Mutations in a nanobody designed against a pseudouridine synthase

The starting design is a nanobody modelled against a pseudouridine synthase RsuA/RluA-like domain-containing protein from Phycisphaerae. It lays all three complementarity-determining regions (CDRs) across a face of the target built mostly from β-strands. All structures and binding outcomes described here come from computation, and none has been measured.

Target sequence: MTTPVANAAVAVEVAYEDPHYLVLNKAGGRVVQPGRGHQDDALLNGLMASPFGPELRKLGARRDFGVIHRLDRDTSGALLVARTVPGYDGLRSAFTERRVEKDYLVLVDPAPSSPSGRVDLPLREVERAGVRLAVPDPAGQPAHTAWRQVAAGPKHAMLACRISTGRLHQIRVHLTEGVGVQIMGDRIYRVDEPPDTSSKAMRLAGPMHLHAWRLGFPHPVTDRPEQHRIEPPPSFLSAMGECGLQPVGAQ

Starting nanobody: EVQVVESGGGLVQPGGSLRLSCAASGFTFDFDFDDMAWYRQAPGNQHERVAIIFSNGFAHYPDSVKGRFTISRDNAKNTGYLQMNSLKSEDTAVYYCARSTFNYWTLWDYEYWGQGTQVTVSS

Modelled complex:
Amino acid sequence: MTTPVANAAVAVEVAYEDPHYLVLNKAGGRVVQPGRGHQDDALLNGLMASPFGPELRKLGARRDFGVIHRLDRDTSGALLVARTVPGYDGLRSAFTERRVEKDYLVLVDPAPSSPSGRVDLPLREVERAGVRLAVPDPAGQPAHTAWRQVAAGPKHAMLACRISTGRLHQIRVHLTEGVGVQIMGDRIYRVDEPPDTSSKAMRLAGPMHLHAWRLGFPHPVTDRPEQHRIEPPPSFLSAMGECGLQPVGAQ
Amino acid sequence: EVQVVESGGGLVQPGGSLRLSCAASGFTFDFDFDDMAWYRQAPGNQHERVAIIFSNGFAHYPDSVKGRFTISRDNAKNTGYLQMNSLKSEDTAVYYCARSTFNYWTLWDYEYWGQGTQVTVSS
Repeated sequence: MTTPVANAAVAVEVAYEDPHYLVLNKAGGRVVQPGRGHQDDALLNGLMASPFGPELRKLGARRDFGVIHRLDRDTSGALLVARTVPGYDGLRSAFTERRVEKDYLVLVDPAPSSPSGRVDLPLREVERAGVRLAVPDPAGQPAHTAWRQVAAGPKHAMLACRISTGRLHQIRVHLTEGVGVQIMGDRIYRVDEPPDTSSKAMRLAGPMHLHAWRLGFPHPVTDRPEQHRIEPPPSFLSAMGECGLQPVGAQ
Repeated sequence: EVQVVESGGGLVQPGGSLRLSCAASGFTFDFDFDDMAWYRQAPGNQHERVAIIFSNGFAHYPDSVKGRFTISRDNAKNTGYLQMNSLKSEDTAVYYCARSTFNYWTLWDYEYWGQGTQVTVSS
């Protein structure tokens, strides 16, 4: 990948600074890295214009300009970016060895019939109509999503999801295919229908209520436990209220 | 009522071993979402976390106990453990088990603590 162009018009919200990494609050609707159709409006383009740009350029393409992992375009929340070689190498190792906890909050329709569950459907990446998707496939890559209801209303629920694997669209596919519920605002993955690959679905999605709420990981240099939380965006909080959600107690 | 109950404390000579247990009462541990930690507090000191085990099985220890203490859990028995070896007089404290879980209304982790179990290391 060539060096991403700097673009100061791309807002970057830094939630936490460490000497070796950043935690960003990614807005829904923003892609993480430049690519086809997003030459200069990715989050990384905004970072290249920030005071951290020199550090990311020094890491170079060899270390993905500090990008450790991705969130889907329409997913909001916590994103790690490395600032140094030890930061990148340590965080990549933690992800590869599954020593990172990734917790999400998600609004779903309908509420699941069970209070909690696990989905372990292997996933395979496919391309349809030029769109990369994931589908369940017994011969696919291992994928594991634990979930539980943390609030419920008459028709809707909020789930917490914890993942140890980070397969393409993992939570979205696991909830539709494994639990039979749809993430509110996900216009691609639908219960009992094929994924929607139309240009409209890909360009003009409203808020998808899937939020990367918490990251836990060993510090890349000191090995001390780190954890960071990002509050859900206002649109997510508004949707919680509109759904009449009430907390569900411990069971 | 939801609570955690520690056991296994007692009096031991320096160099000895103890195994502490942490049992759930009124609930089942959700090891997919719960982190489990052990803390200790000696008189006049703040609580010190001496072990944590995350839902993915990763464990972390401070330097003061690394290599001597091992945290573990047994999902089938709904119980967590702290194995303490090569005990020293400075390990004397009340030991507490803590369960950490989501609280999405406050947007903070919530910890349930037990009443503690006394560990005394003396000759």

Residues are numbered sequentially along each chain, not by an antibody scheme. In CDR1, D30 and D32 form salt bridges with the target's R148 and R118, respectively, while D35 pairs with its R162 and R214. CDR2 lies along the target's R99, E101, P218 and P225. CDR3 covers a largely hydrophobic area that includes the target's L105, W213, M240 and L245, and reaches its R229. Each variant is made from the best design so far, called the parent, and compared with it.

The first variant, S55K, replaces a CDR2 serine that hydrogen bonds to the target's E101 and R162. It comes out behind in the prediction, and no reliable binding pose emerges. Lysine might seem a good partner for the glutamate, but it is much longer than serine and would probably also bring its positive charge near the arginine.

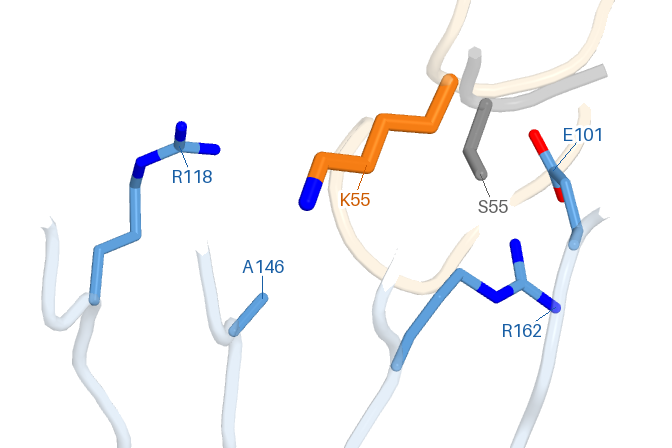
S55K beside target E101 and R162, with the old side chain in gray, the new one in orange and target residues in blue. Here and below, any dashes link polar atoms that lie close in one sampled model; a bond that most other predictions lack is treated as absent in the text.

In CDR1, D34P changes an aspartate that only grazes the target's R148 and R162. The mutation is expected to reduce affinity. The variant cannot be placed on the target with confidence, so contacts offer no explanation, though proline may restrict the backbone in a way that disturbs its neighbours.

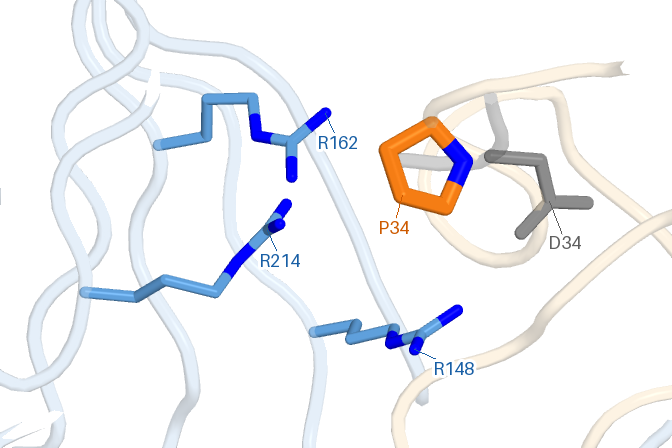
D34P, laid onto the parent's pose, with target R148, R162 and R214.

F33L alters the adjacent phenylalanine, which rests against target residues A146, W147, R148, A160, C161 and R162. This variant falls behind the parent in the prediction, and its position on the target is uncertain. Leucine is still hydrophobic, but it probably cannot cover these two strands as a broad, flat ring does.

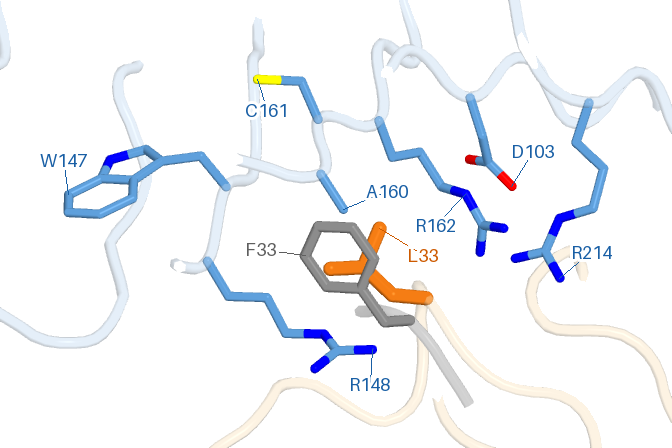
F33L with target W147, R148, A160, C161 and R162.

S55D puts a negative charge in place of the serine that bridges the target's E101 and R162. It is expected to reduce affinity greatly, and it yields no dependable pose. Repulsion from the glutamate is a likely cause. Since both charges fare poorly, a small neutral hydroxyl seems better suited to a spot shared by an acid and a base.

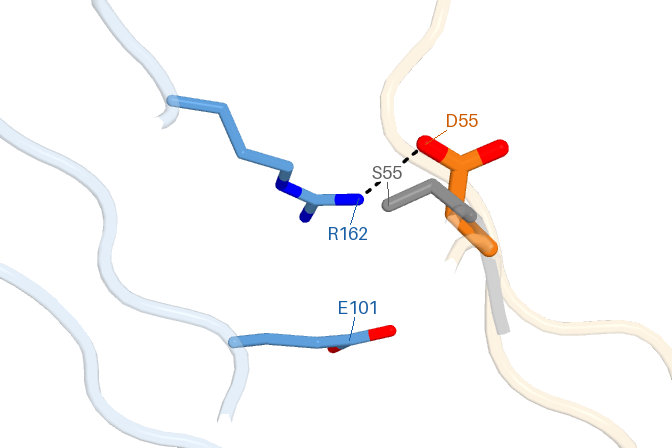
S55D with target E101 and R162.

With the starting design still the parent, F54W enlarges a CDR2 ring that touches the target's E101 and P225. The variant comes out far ahead in the prediction and becomes the new parent. Tryptophan keeps both contacts and extends to the target's G216 and F217, suggesting that it fills space the smaller ring leaves open. Nearby, the binder's N56 gains a hydrogen bond to the backbone of target V100, and its F58 reaches target P225, although its S55 and H60 each give up a hydrogen bond.

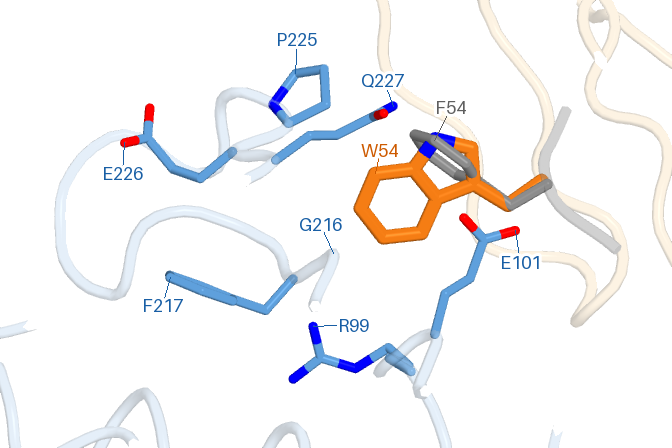
F54W with target E101, G216, F217 and P225.

W54G removes the side chain that now lies against the target's E101, G216, F217 and P225. The prediction puts it far behind the parent, with no well-defined pose. Glycine offers almost nothing to pack with and may also loosen the loop.

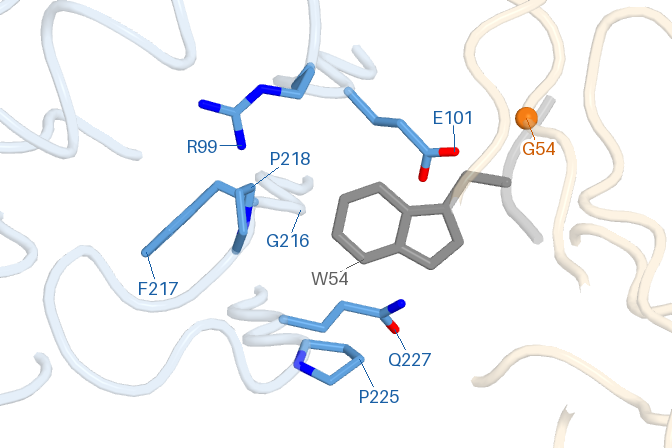
W54G with target E101, G216, F217, P218 and P225.

W54T exchanges the same tryptophan for a short polar residue. It is expected to reduce affinity sharply. Threonine touches and hydrogen bonds to the target's E101, but does not reach its G216, F217 or P225, and the contacts newly made by the binder's N56 and F58 disappear. Across the residues tried here, broad aromatic coverage appears to matter more than a hydrogen bond, and W54 stays.

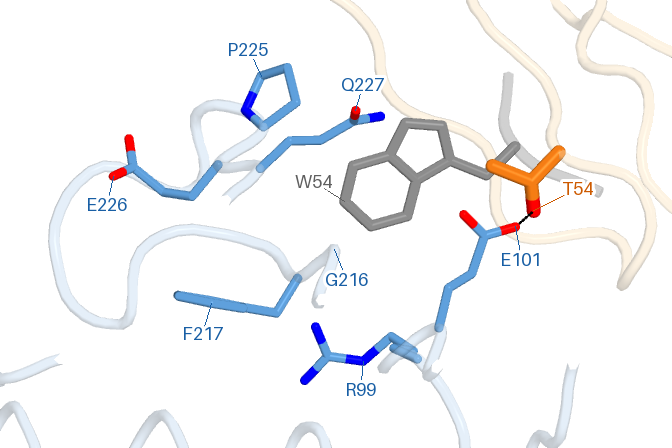
W54T with target E101, G216, F217 and P225.

In CDR3, Y104K replaces a tyrosine that, in the current parent, sits against the target's L105, M158, W213 and P232 and hydrogen bonds to its E231. The variant comes out behind in the prediction. Lysine touches only the target's P247, probably because a flexible, charged chain is a poor substitute for a ring on this nonpolar patch.

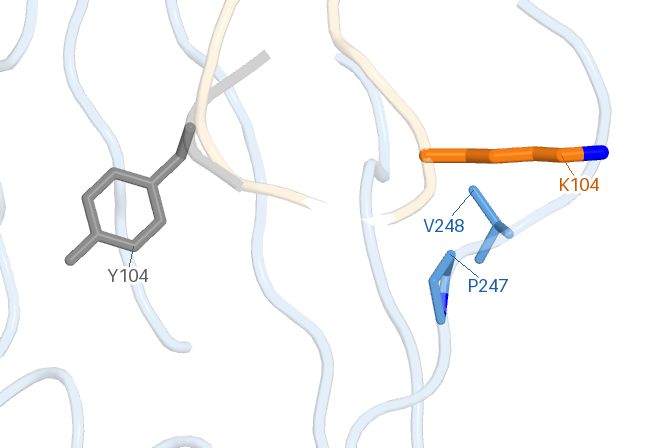
Y104K, with the parent laid onto the variant's pose, near target P247 and V248.

D109E adds one methylene group to a CDR3 aspartate that forms salt bridges with the target's R214 and R229. The mutation is expected to enhance affinity and is carried forward with F54W. Glutamate keeps the bridge to R229 and trades the one to R214 for a hydrogen bond to target Q227. The binder's F102 also shifts from the target's L105 and V150 onto its R214 and R229. The longer reach may let the loop settle more comfortably, even at the cost of a salt bridge.

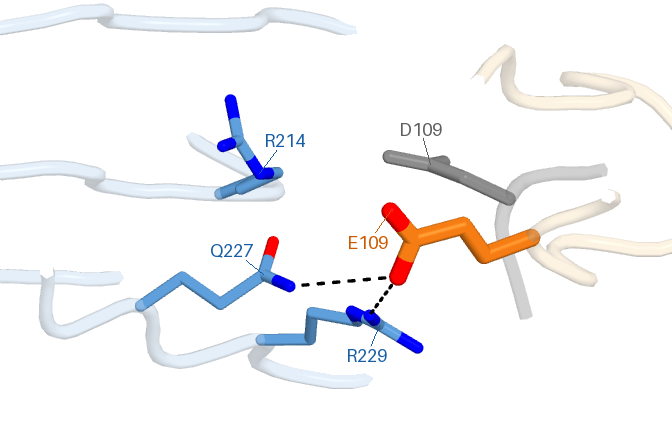
D109E with target R214, Q227 and R229.

F31P changes a CDR1 phenylalanine that has no consistent contact with the target. This variant comes out ahead in the prediction and takes over as parent. Proline makes no lasting contact either, but the backbone of the neighbouring D32 gains a hydrogen bond to target R162, while the binder's S55 loses its hydrogen bonds to target E101. The benefit is presumably indirect, with proline favoring a loop shape that fits the target. The contrast with D34P suggests that such a constraint depends on its exact placement.

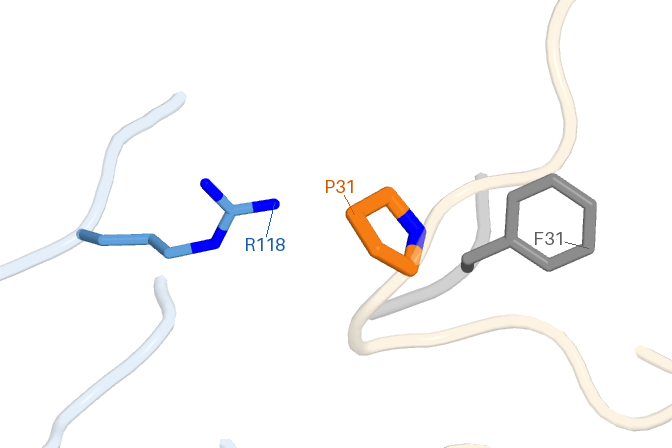
F31P with target R118.

F33Q substitutes a polar amide for the ring that spans target residues A146 to R148 and A160 to R162. In the prediction it lands far behind the parent. Glutamine still touches the two arginines and makes a backbone hydrogen bond to R162, but loses the rest of the patch, and the binder's D32 loses its backbone bond to R162. Together with F33L, this points to a need for a large, flat, nonpolar side chain.

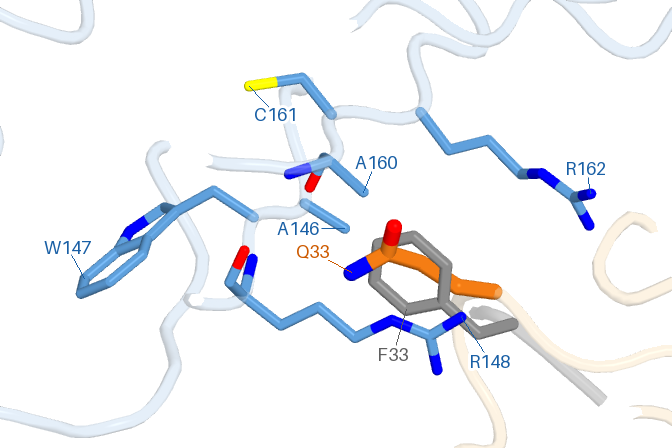
F33Q with target A146, W147, R148, A160, C161 and R162.

W105I alters a CDR3 tryptophan nestled among the target's A151, M158, M240, L245 and P247. A large reduction in affinity is expected. Isoleucine retains only the contact with P247, which suggests that hydrophobic character is insufficient without the size to span this surface.

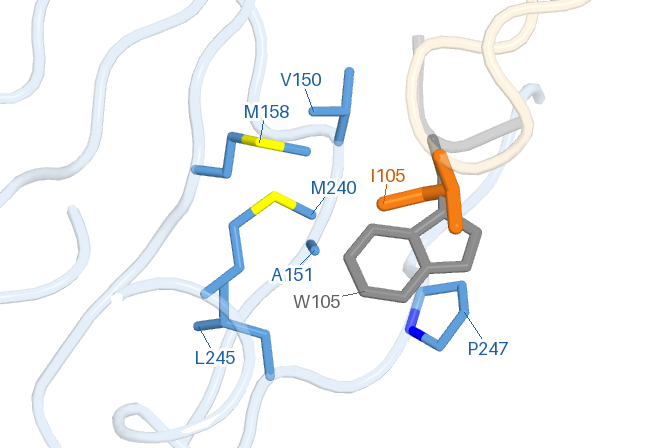
W105I with target A151, M158, M240, L245 and P247.

Y104N returns to the CDR3 tyrosine, which in this parent hydrogen bonds to the target's D103 and R162 and lies against its D103, L105, R148, V150, A160 and W213. The variant comes out behind in the prediction. Asparagine hydrogen bonds to target R148 and the backbone of target V248, but packs only against V150, and the binder's W105 loses touch with target A151 and L245. As with lysine, the loss of the ring's packing is the likely cost.

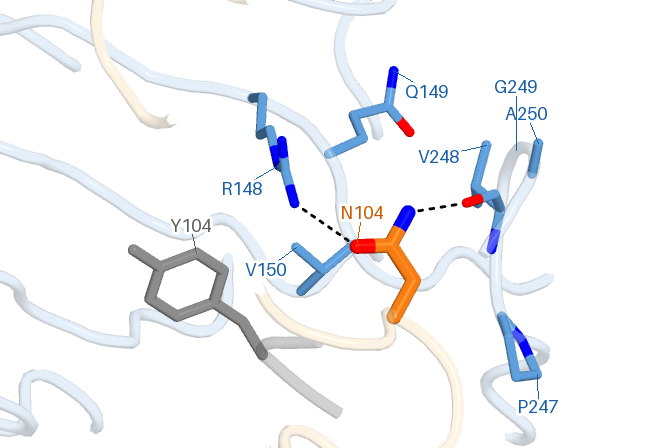
Y104N, with the parent laid onto the variant's pose, near target R148, V150 and V248.

T101E places an acid at a binder CDR3 position where threonine just brushes the target's R148. It is expected to reduce affinity. The glutamate finds no stable partner on the target, the binder's E109 loses its salt bridge to target R229, and its L107 parts from target L105. The added charge may unsettle the loop without gaining anything from the nearby arginine.

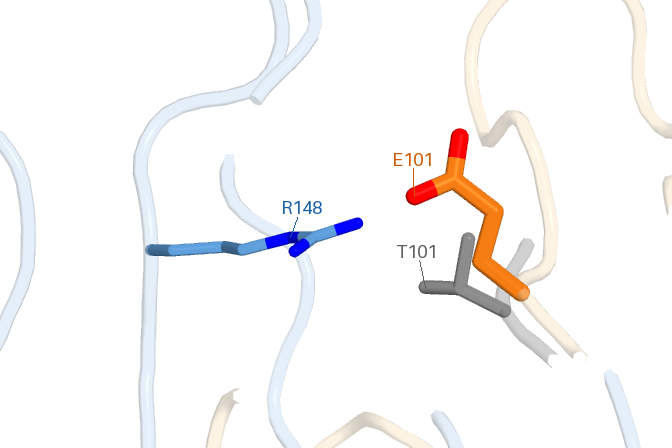
The binder mutation T101E with target R148.

The best design of the series is F31P/F54W/D109E, which comes out far ahead of the starting design in the prediction and has a confidently modelled interface.

Final nanobody: EVQVVESGGGLVQPGGSLRLSCAASGFTFDPDFDDMAWYRQAPGNQHERVAIIWSNGFAHYPDSVKGRFTISRDNAKNTGYLQMNSLKSEDTAVYYCARSTFNYWTLWEYEYWGQGTQVTVSS

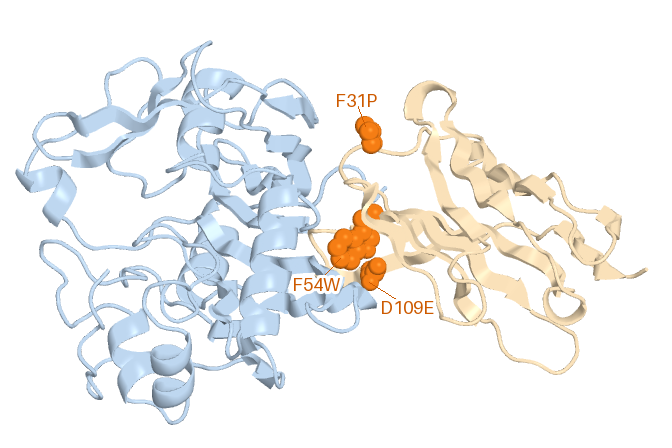
The final complex, with the target in pale blue, the binder in pale orange and the side chains of F31P/F54W/D109E as orange spheres.

The predictions favor a binder that presents large aromatic side chains to this target from all three loops. F33 covers the target strands around W147 and C161, W54 reaches the target's G216, F217 and P225, Y104 lies over its L105 and W213, and W105 spans the patch around its M240 and L245. Every smaller or non-aromatic alternative tried at these positions is expected to bind less well, even when it remains hydrophobic or makes new hydrogen bonds.

Around these rings, the modelled interface pairs the binder's D30, D32 and D35 with target arginines. The predictions prefer glutamate to aspartate at binder position 109, facing the target's Q227 and R229, along with a small neutral serine at 55 and proline at 31. They disfavor either charge at binder position 55, proline at 34, and glutamate at 101, where a nearby target arginine is not enough to produce a salt bridge.